# Design review: a minibinder for a DUF1249 domain-containing protein

The target is a DUF1249 domain-containing protein from Xanthomonadales.

Target sequence: MIVTSPMARWQRPSRFSWLMGMYAENYWTLTRLLGPQHLRIGRYRSVGNLGFPLLLEVVERAPFTVEFKLSYALVDAVTGQPDPSAHVRFYLDAKVAEVTACHCGSRIEHALGRDANVAEVLSHRLRMNAFLGKWLSYLEDCGHSRFGLHAEAD

Starting binder: MREKTKELFEKIVERSKGMSDEDLRKFILELLKAFWYNSDDDEYSEEYDEIGLIVLELYYEFKKYERN

In silico complex, binder last:
Amino acid sequence: MIVTSPMARWQRPSRFSWLMGMYAENYWTLTRLLGPQHLRIGRYRSVGNLGFPLLLEVVERAPFTVEFKLSYALVDAVTGQPDPSAHVRFYLDAKVAEVTACHCGSRIEHALGRDANVAEVLSHRLRMNAFLGKWLSYLEDCGHSRFGLHAEAD
Amino acid sequence: MREKTKELFEKIVERSKGMSDEDLRKFILELLKAFWYNSDDDEYSEEYDEIGLIVLELYYEFKKYERN
Repeated sequence: MIVTSPMARWQRPSRFSWLMGMYAENYWTLTRLLGPQHLRIGRYRSVGNLGFPLLLEVVERAPFTVEFKLSYALVDAVTGQPDPSAHVRFYLDAKVAEVTACHCGSRIEHALGRDANVAEVLSHRLRMNAFLGKWLSYLEDCGHSRFGLHAEAD
Repeated sequence: MREKTKELFEKIVERSKGMSDEDLRKFILELLKAFWYNSDDDEYSEEYDEIGLIVLELYYEFKKYERN
């Protein structure tokens, strides 16, 4: 009886495993592009070749974790789009980075309720973290890098 | 904190008496990796995903645990 699909035994990893893989990819991109592992608590600014200045604010550090926010410095008045932002937990020992809150043109992902089931939580997190991946690629195309990231004095 | 996360956290804290923060974090990280790299499981479930998310949140909570 070979009707049971051969694919059933080596299906794709769980949705949690897919999410963790995305977290790992975002960690390495952040490490290469912006270098949060080296930043003290404070505000930092990067001016790329194109687009809006990027703000990075390290809001908390623990021995193995950096928490920071990414946002544009200015809202694009021409398009009327909300200024994108993401709150990131950057885990130095696990080598993963997760987006825990995101403002990316819709407020719906900020409204996920406490009663959300596991599937809704996973979908929400996958969407937010996929957005970060795409945003980081765009920031790189715009010329942002850790070498142009400077502390804001005052 | 979710009720299941709180229960797991309390059990780990009890078992961790005498562990350094580094040892405890290493233990939780190994648990997280087990749910991340589940290559031997024939079937995945919503319960499996839920436990993984709980372990991740527990891992985050232990970043602030200070011993001494």

All structures and changes in binding described here are computed by a model that evaluates predicted interfaces; none is measured.

## Helix 3 and the binder's tail

E46F+D49Y+L56Q greatly weakens predicted binding, so the starting binder remains the incumbent, the best design so far. In the incumbent, Glu46 rests on target Val118, Asp49 hydrogen-bonds to the backbone of target Phe16, and Leu56 lies against target Tyr23. The variant cannot be placed reliably on the target. Losing the backbone bond and making position 56 polar are plausible costs, but the three changes cannot be separated.

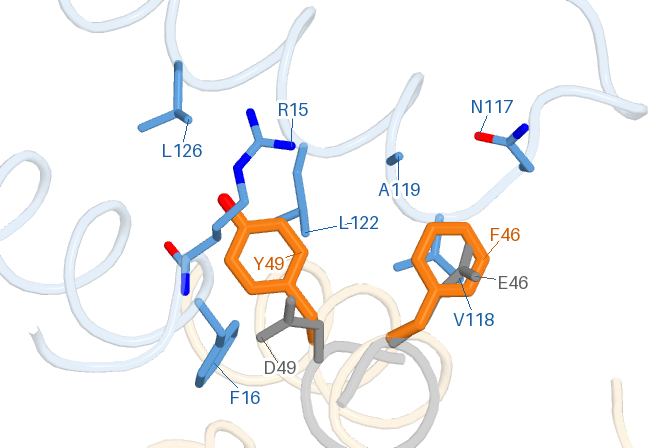
D49Y and E46F are overlaid on the earlier pose near target Phe16, Val118 and Leu122, with old side chains gray, new ones orange and target residues blue. These views use one predicted model apiece and draw its polar contacts as dashes; a bond that most other predictions lack is treated as absent in the text.

With D49R+E57K, the binder is predicted to hold the target far more loosely. Both changes turn an acid on helix 3 into a base. Arginine cannot accept a backbone hydrogen bond as Asp49 can, and lysine cannot repeat the salt bridge from Glu57 to target Arg89. Charge repulsion is a reasonable inference, though no dependable pose is available to check it.

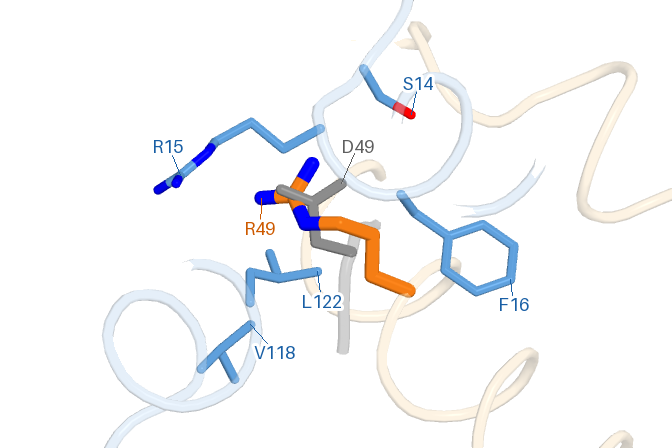
D49R is overlaid on the earlier pose beside target Arg15, Phe16 and Leu122.

Were the binder to take on Y60R+K63R+R67K, the expected result would be improved binding, and this design becomes the incumbent. Binder Tyr60 contacts target Glu67, Arg89 and Tyr91; its replacement forms a salt bridge with target Glu98, despite the nearby positive charges of target Arg89 and Arg125. Binder position 63 trades bridges to target Glu60 and Glu67 for one to Asp93, plus packing against Tyr91. The new Lys67 only grazes target Pro63.

The pose also shifts: binder Glu57 pairs with target Arg125, while binder Leu32 and Phe35 leave target Phe16. The new charge pairings may explain the gain, but no single change can claim it.

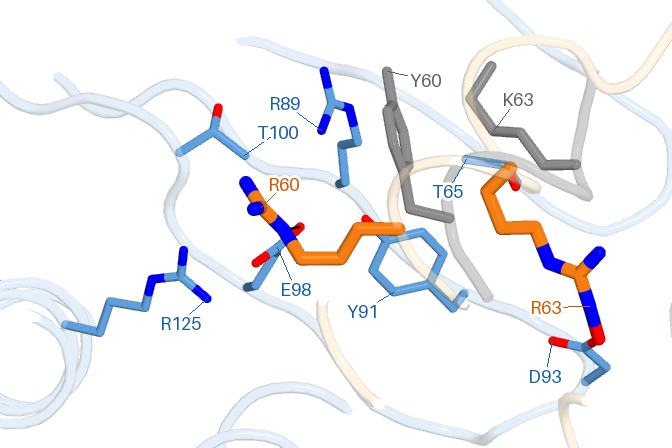
Y60R and K63R are shown among target Arg89, Tyr91, Asp93, Glu98 and Arg125.

All told, the R63D variant binds more weakly in the model. Aspartate makes a hydrogen bond to target Thr65 but gives up the arginine's contacts with target Tyr91 and Asp93. Binder Glu66 also loses its hold on target Ala62 and the Phe64 backbone. A long, positive side chain seems better suited to lying along a ring while reaching an acid.

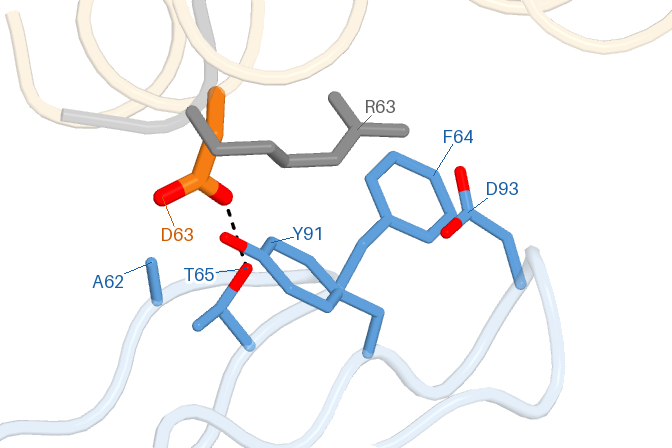
R63D is shown with target Thr65, Tyr91 and Asp93.

If the binder is changed by N68D, it is expected to bind about as strongly, and the incumbent stays. The terminal asparagine only brushes target Arg61, Ala62 and Pro63. Aspartate comes near the like charge of target Glu60 at no evident cost, perhaps because a chain end can move aside.

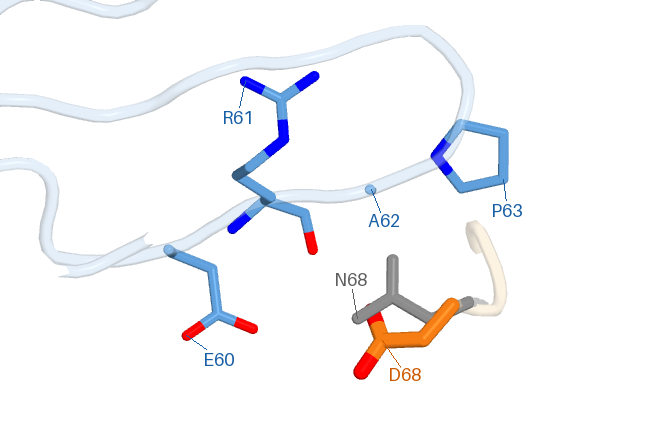
N68D is shown beside target Glu60, Arg61, Ala62 and Pro63.

## Helix 2 and the adjoining loop

L32F sharply weakens predicted binding. On helix 2, phenylalanine keeps the leucine's contact with target Met20 and adds target Ala94. Elsewhere, however, binder Glu66 loses its hydrogen bonds to target Phe64 and Thr65. The larger ring may wedge the binder into a poorer fit, so that extra local contact comes at a distant price.

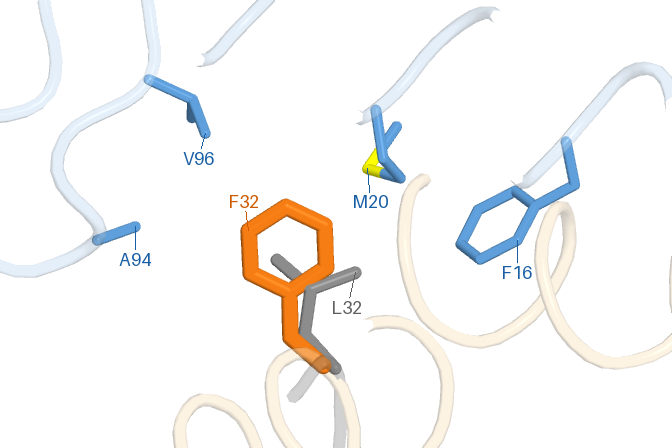
L32F is shown with target Phe16, Met20, Ala94 and Val96.

As for L29D, the modelled binder holds the target far more loosely and finds no reliable pose. The incumbent's Leu29 sits against target Asp93 and Ala94. An aspartate there would remove nonpolar surface and press one acid against another, a likely source of the loss.

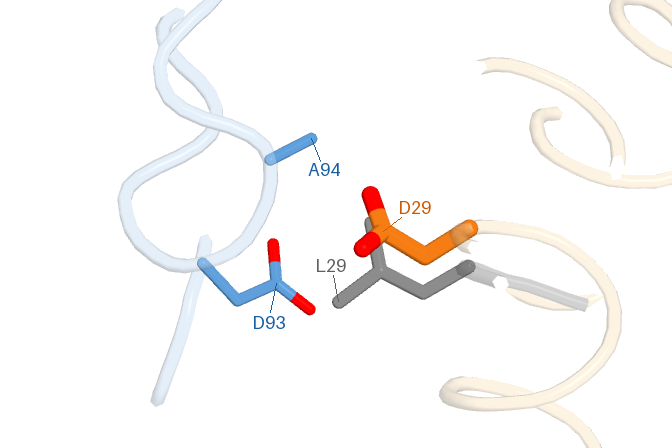
L29D is shown next to target Asp93 and Ala94.

Were the binder to carry D41H, predicted binding would be essentially unchanged, and the change is not kept. Neither side chain at this loop position makes lasting contact with the target, which fits the indifference to losing a charge.

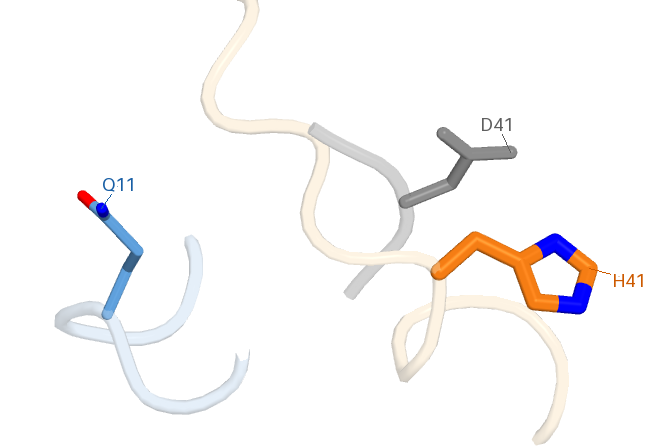
D41H is shown with target Gln11.

Overall, the W36I variant is predicted to bind more weakly. Binder Trp36 spans target Met20, Ala24 and Val96, whereas isoleucine reaches only Met20. Other binder residues gain contact with target Phe16 without making up the difference. This patch appears to need the breadth of the indole ring as well as its hydrophobicity.

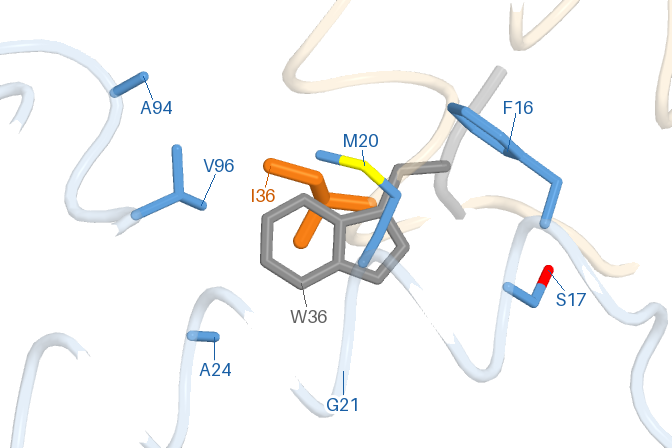
W36I is shown with target Phe16, Met20, Ala24 and Val96.

## Around the target's Phe64 and Asp93 loops

If the binder receives R2V+R25K+Y59Q, it is expected to bind much less strongly. In the incumbent, Arg2 has no steady partner, Arg25 leans on target Phe64 and bridges to Asp93, and Tyr59 covers target Tyr91, Asp93 and Ala94. The variant yields no trustworthy pose. Losing the guanidinium at 25 or the ring at 59 could be responsible, but neither loss is tested alone.

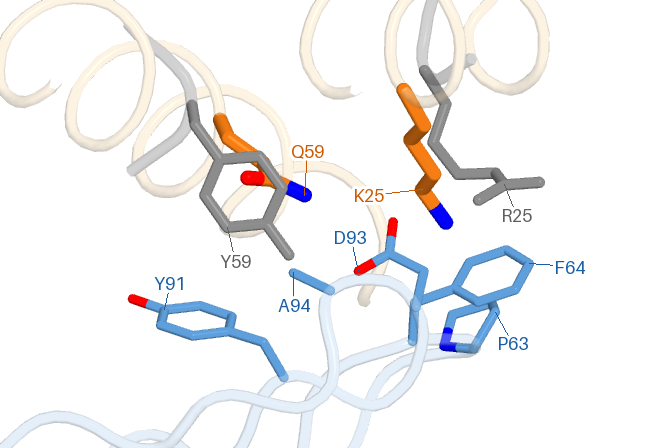
Y59Q and R25K are overlaid on the earlier pose near target Phe64, Tyr91, Asp93 and Ala94.

L32M+E66K weakens computed binding. Methionine keeps the leucine's contact with target Met20, so the visible difference lies in the binder's tail. There Glu66 nestles against target Ala62, Pro63 and Phe64, with hydrogen bonds to the Phe64 backbone and Thr65, while lysine holds none of these. That points to E66K, though a cost from L32M cannot be excluded.

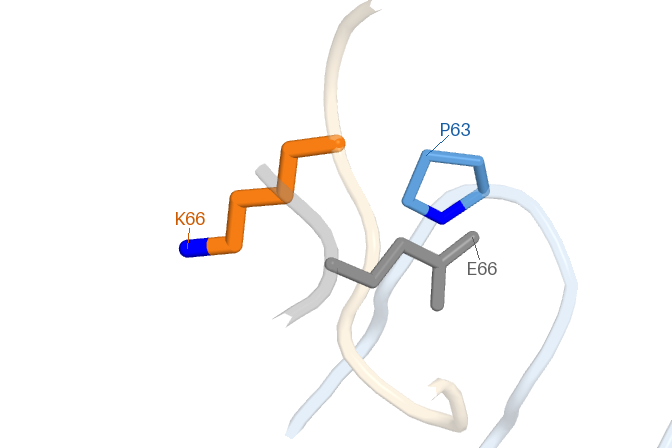
E66K is shown near target Pro63, with the old binder overlaid on the new pose.

With L29F, the binder is predicted to grip the target far more loosely, and no convincing pose emerges. Phenylalanine preserves the hydrophobic character of Leu29 but may be too bulky for the space against target Asp93 and Ala94. Together with L29D, this suggests that both size and polarity matter here.

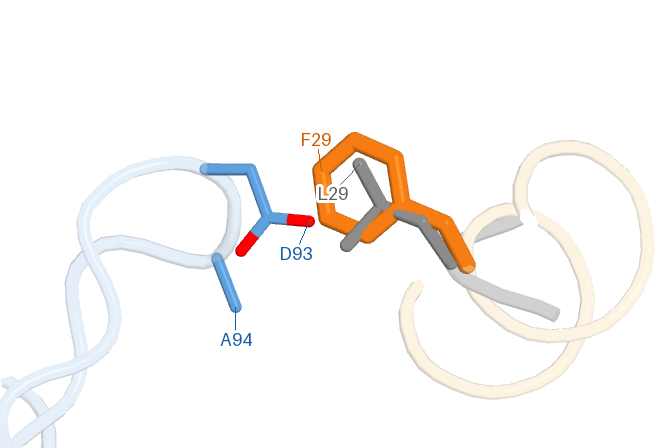
L29F is shown next to target Asp93 and Ala94.

## The rim of the interface and helix 3

Were the binder to adopt D40P+N68S, there would be no clear change in predicted binding, so the incumbent stands. Asp40, at the end of helix 2, has no steady partner, and proline only skims target Ser14. Serine at 68 remains in glancing contact with target Pro63. Both positions seem peripheral.

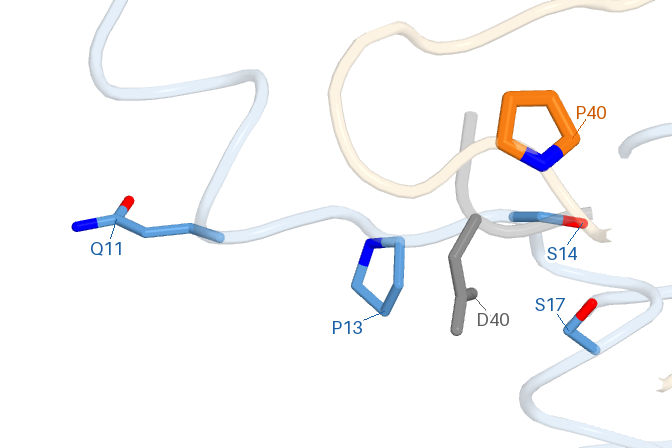
D40P is shown with target Gln11, Pro13, Ser14 and Ser17.

Taken together, Y48F+D49L+R63P binds far more weakly in the model. Binder Tyr48 has little contact to lose. Leucine at 49 touches target Phe16 but cannot reproduce the aspartate's hydrogen bonds to the backbone of target Arg15 and Phe16. Proline at 63 abandons target Tyr91 and Asp93 and may also distort helix 3. Either of these last two changes could account for much of the loss.

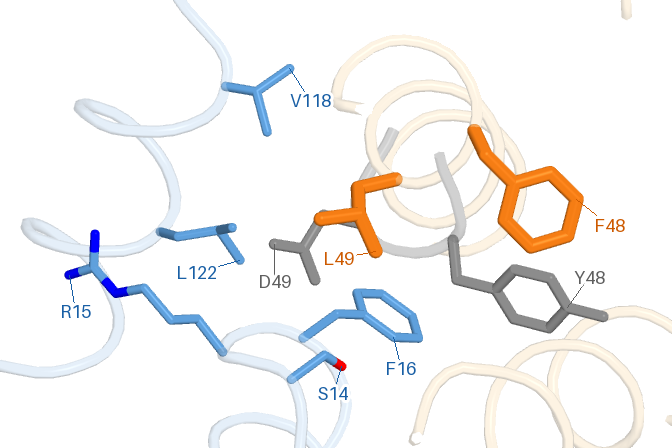
D49L and Y48F are shown with target Ser14, Arg15, Phe16 and Leu122.

If the binder is changed by Y59F, it is expected to bind more strongly, and this design becomes the incumbent. The ring stays against target Tyr91 and Ala94, while the hydroxyl and its hydrogen bond to target Asp93 disappear. Binder Phe35 and Tyr48 gain packing against target Phe16 as binder Leu56 loses it. A partly buried hydroxyl must shed water, and its bond may not repay that cost, particularly when binder Arg25 and Arg63 already pair with the same acid.

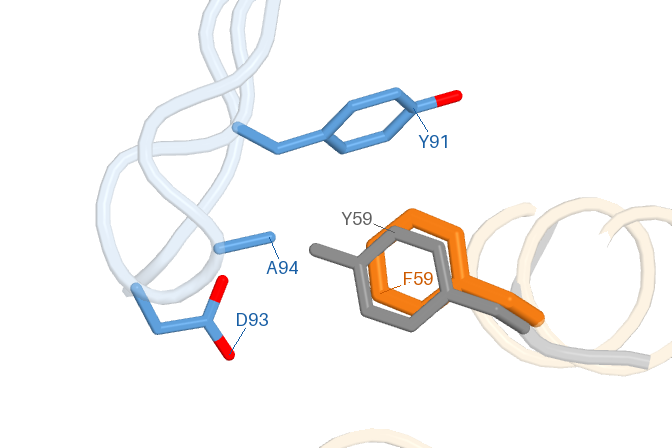
Y59F is shown with target Tyr91, Asp93 and Ala94.

Y44D has no appreciable effect on predicted binding and is not carried forward. The binder's loop tyrosine lies against target Arg12 and Ser14, whereas aspartate makes no lasting contact. These edge contacts apparently contribute little.

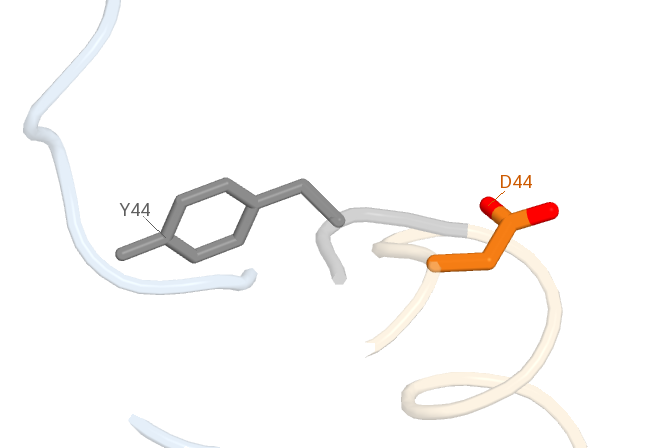
Y44D is shown with the old binder overlaid on the new pose and no target residue near enough to draw.

## Across helices 2 and 3

As for W36R, the binder is predicted to hold the target more loosely. Like isoleucine, arginine keeps target Met20 but loses Ala24 and Val96. Two very different replacements thus give up the same contacts, supporting the inference that this nonpolar patch rewards a broad, flat ring.

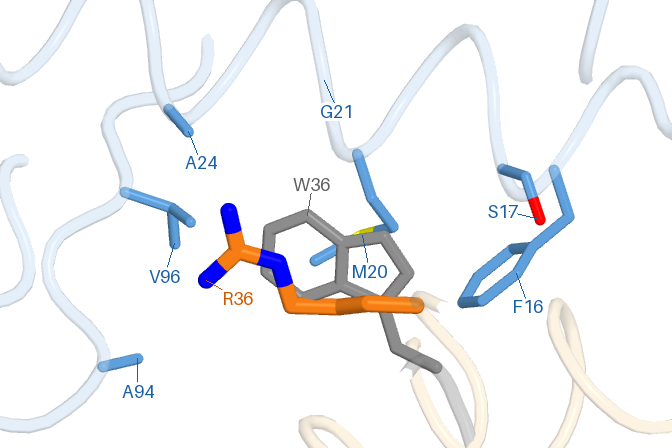
W36R is shown with target Phe16, Met20, Ala24 and Val96.

Were the binder to take on D40K+E57D, predicted binding would improve, and both changes pass into the incumbent. Lys40 only brushes target Ser17, and Asp57 keeps the glutamate's bridge to target Arg125 with a shorter side chain. The new contacts mostly lie elsewhere: binder Ser39 meets target Phe16, binder Asp49 bridges to target Arg15, and binder Arg63 hydrogen-bonds to target Thr65. A subtle reseating may be at work, but the contacts at the changed positions do not explain the gain or show which change matters.

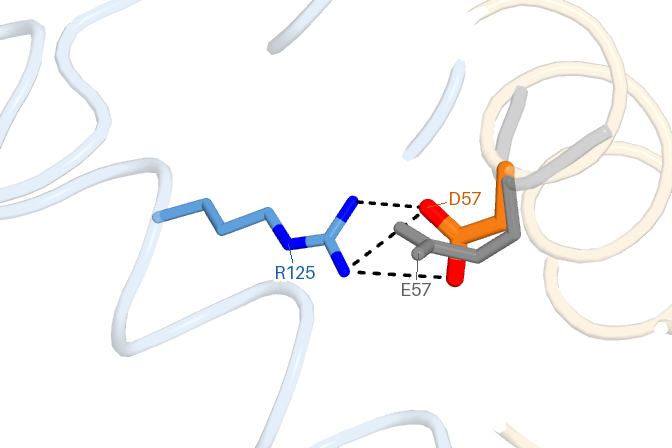
E57D is shown with target Arg125.

On balance, the Y44D+F59Y+R60M variant is predicted to bind more weakly. Position 44 loses target Ser14 and Arg15, and tyrosine at 59 restores the hydrogen bond to target Asp93. Methionine at 60 fits against target Tyr23, Tyr91 and Glu98 but forfeits the salt bridge to Glu98. The earlier single changes suggest that Y44D is harmless and the returning hydroxyl costly, which leaves the effect of R60M unresolved.

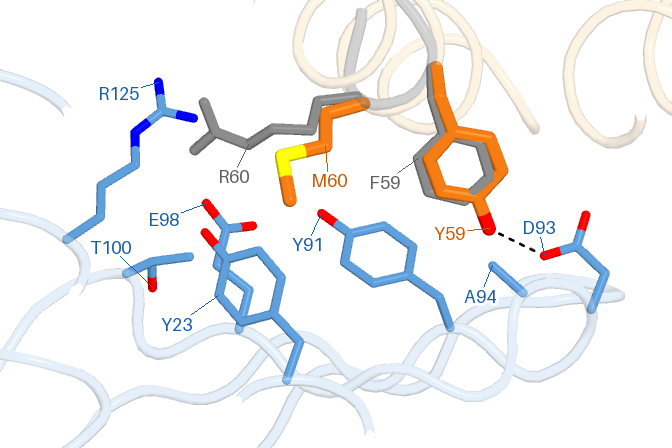
R60M and F59Y are shown with target Tyr23, Tyr91, Asp93 and Glu98.

## The whole interface

The best design overall carries D40K+E57D+Y59F+Y60R+K63R+R67K. It is predicted to bind far better than the starting binder, and its interface is modelled with confidence.

Final binder: MREKTKELFEKIVERSKGMSDEDLRKFILELLKAFWYNSKDDEYSEEYDEIGLIVLDLFREFRKYEKN

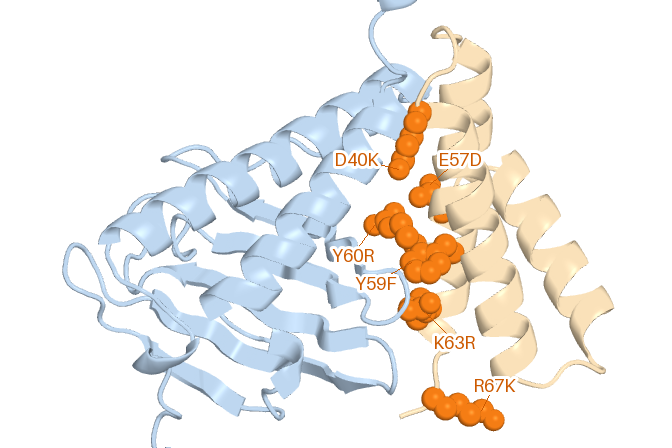
The final complex is shown with the target pale blue, the binder pale orange and the side chains that differ from the start as orange spheres.

The predictions favor a closely fitted nonpolar centre. On the binder, that means leucine at 29 against target Asp93 and Ala94, leucine at 32 against target Phe16 and Met20, and tryptophan at 36 reaching across to target Ala24 and Val96. At 59, phenylalanine is preferred to tyrosine against target Tyr91. Single changes support each of these choices.

Around that centre, the predictions favor matched polar partners. Binder Arg63 pairs with target Asp93 and fares better than aspartate. Support for the rest comes from combined changes and is less certain: binder Arg25 with target Asp93, binder Asp49 with target Arg15 and the Phe16 backbone, binder Asp57 with target Arg125, binder Arg60 with target Glu98, and binder Glu66 with target Phe64 and Thr65.

The predictions argue against phenylalanine at binder positions 29 or 32, an acid at 29 or 63, and a narrower side chain at 36. More tentatively, they disfavor positive charge at 49, 57 or 66 and proline at 63. Positions 41, 44 and 68 tolerate the changes tried with little predicted effect, and look like the safest places to adjust the binder's other properties.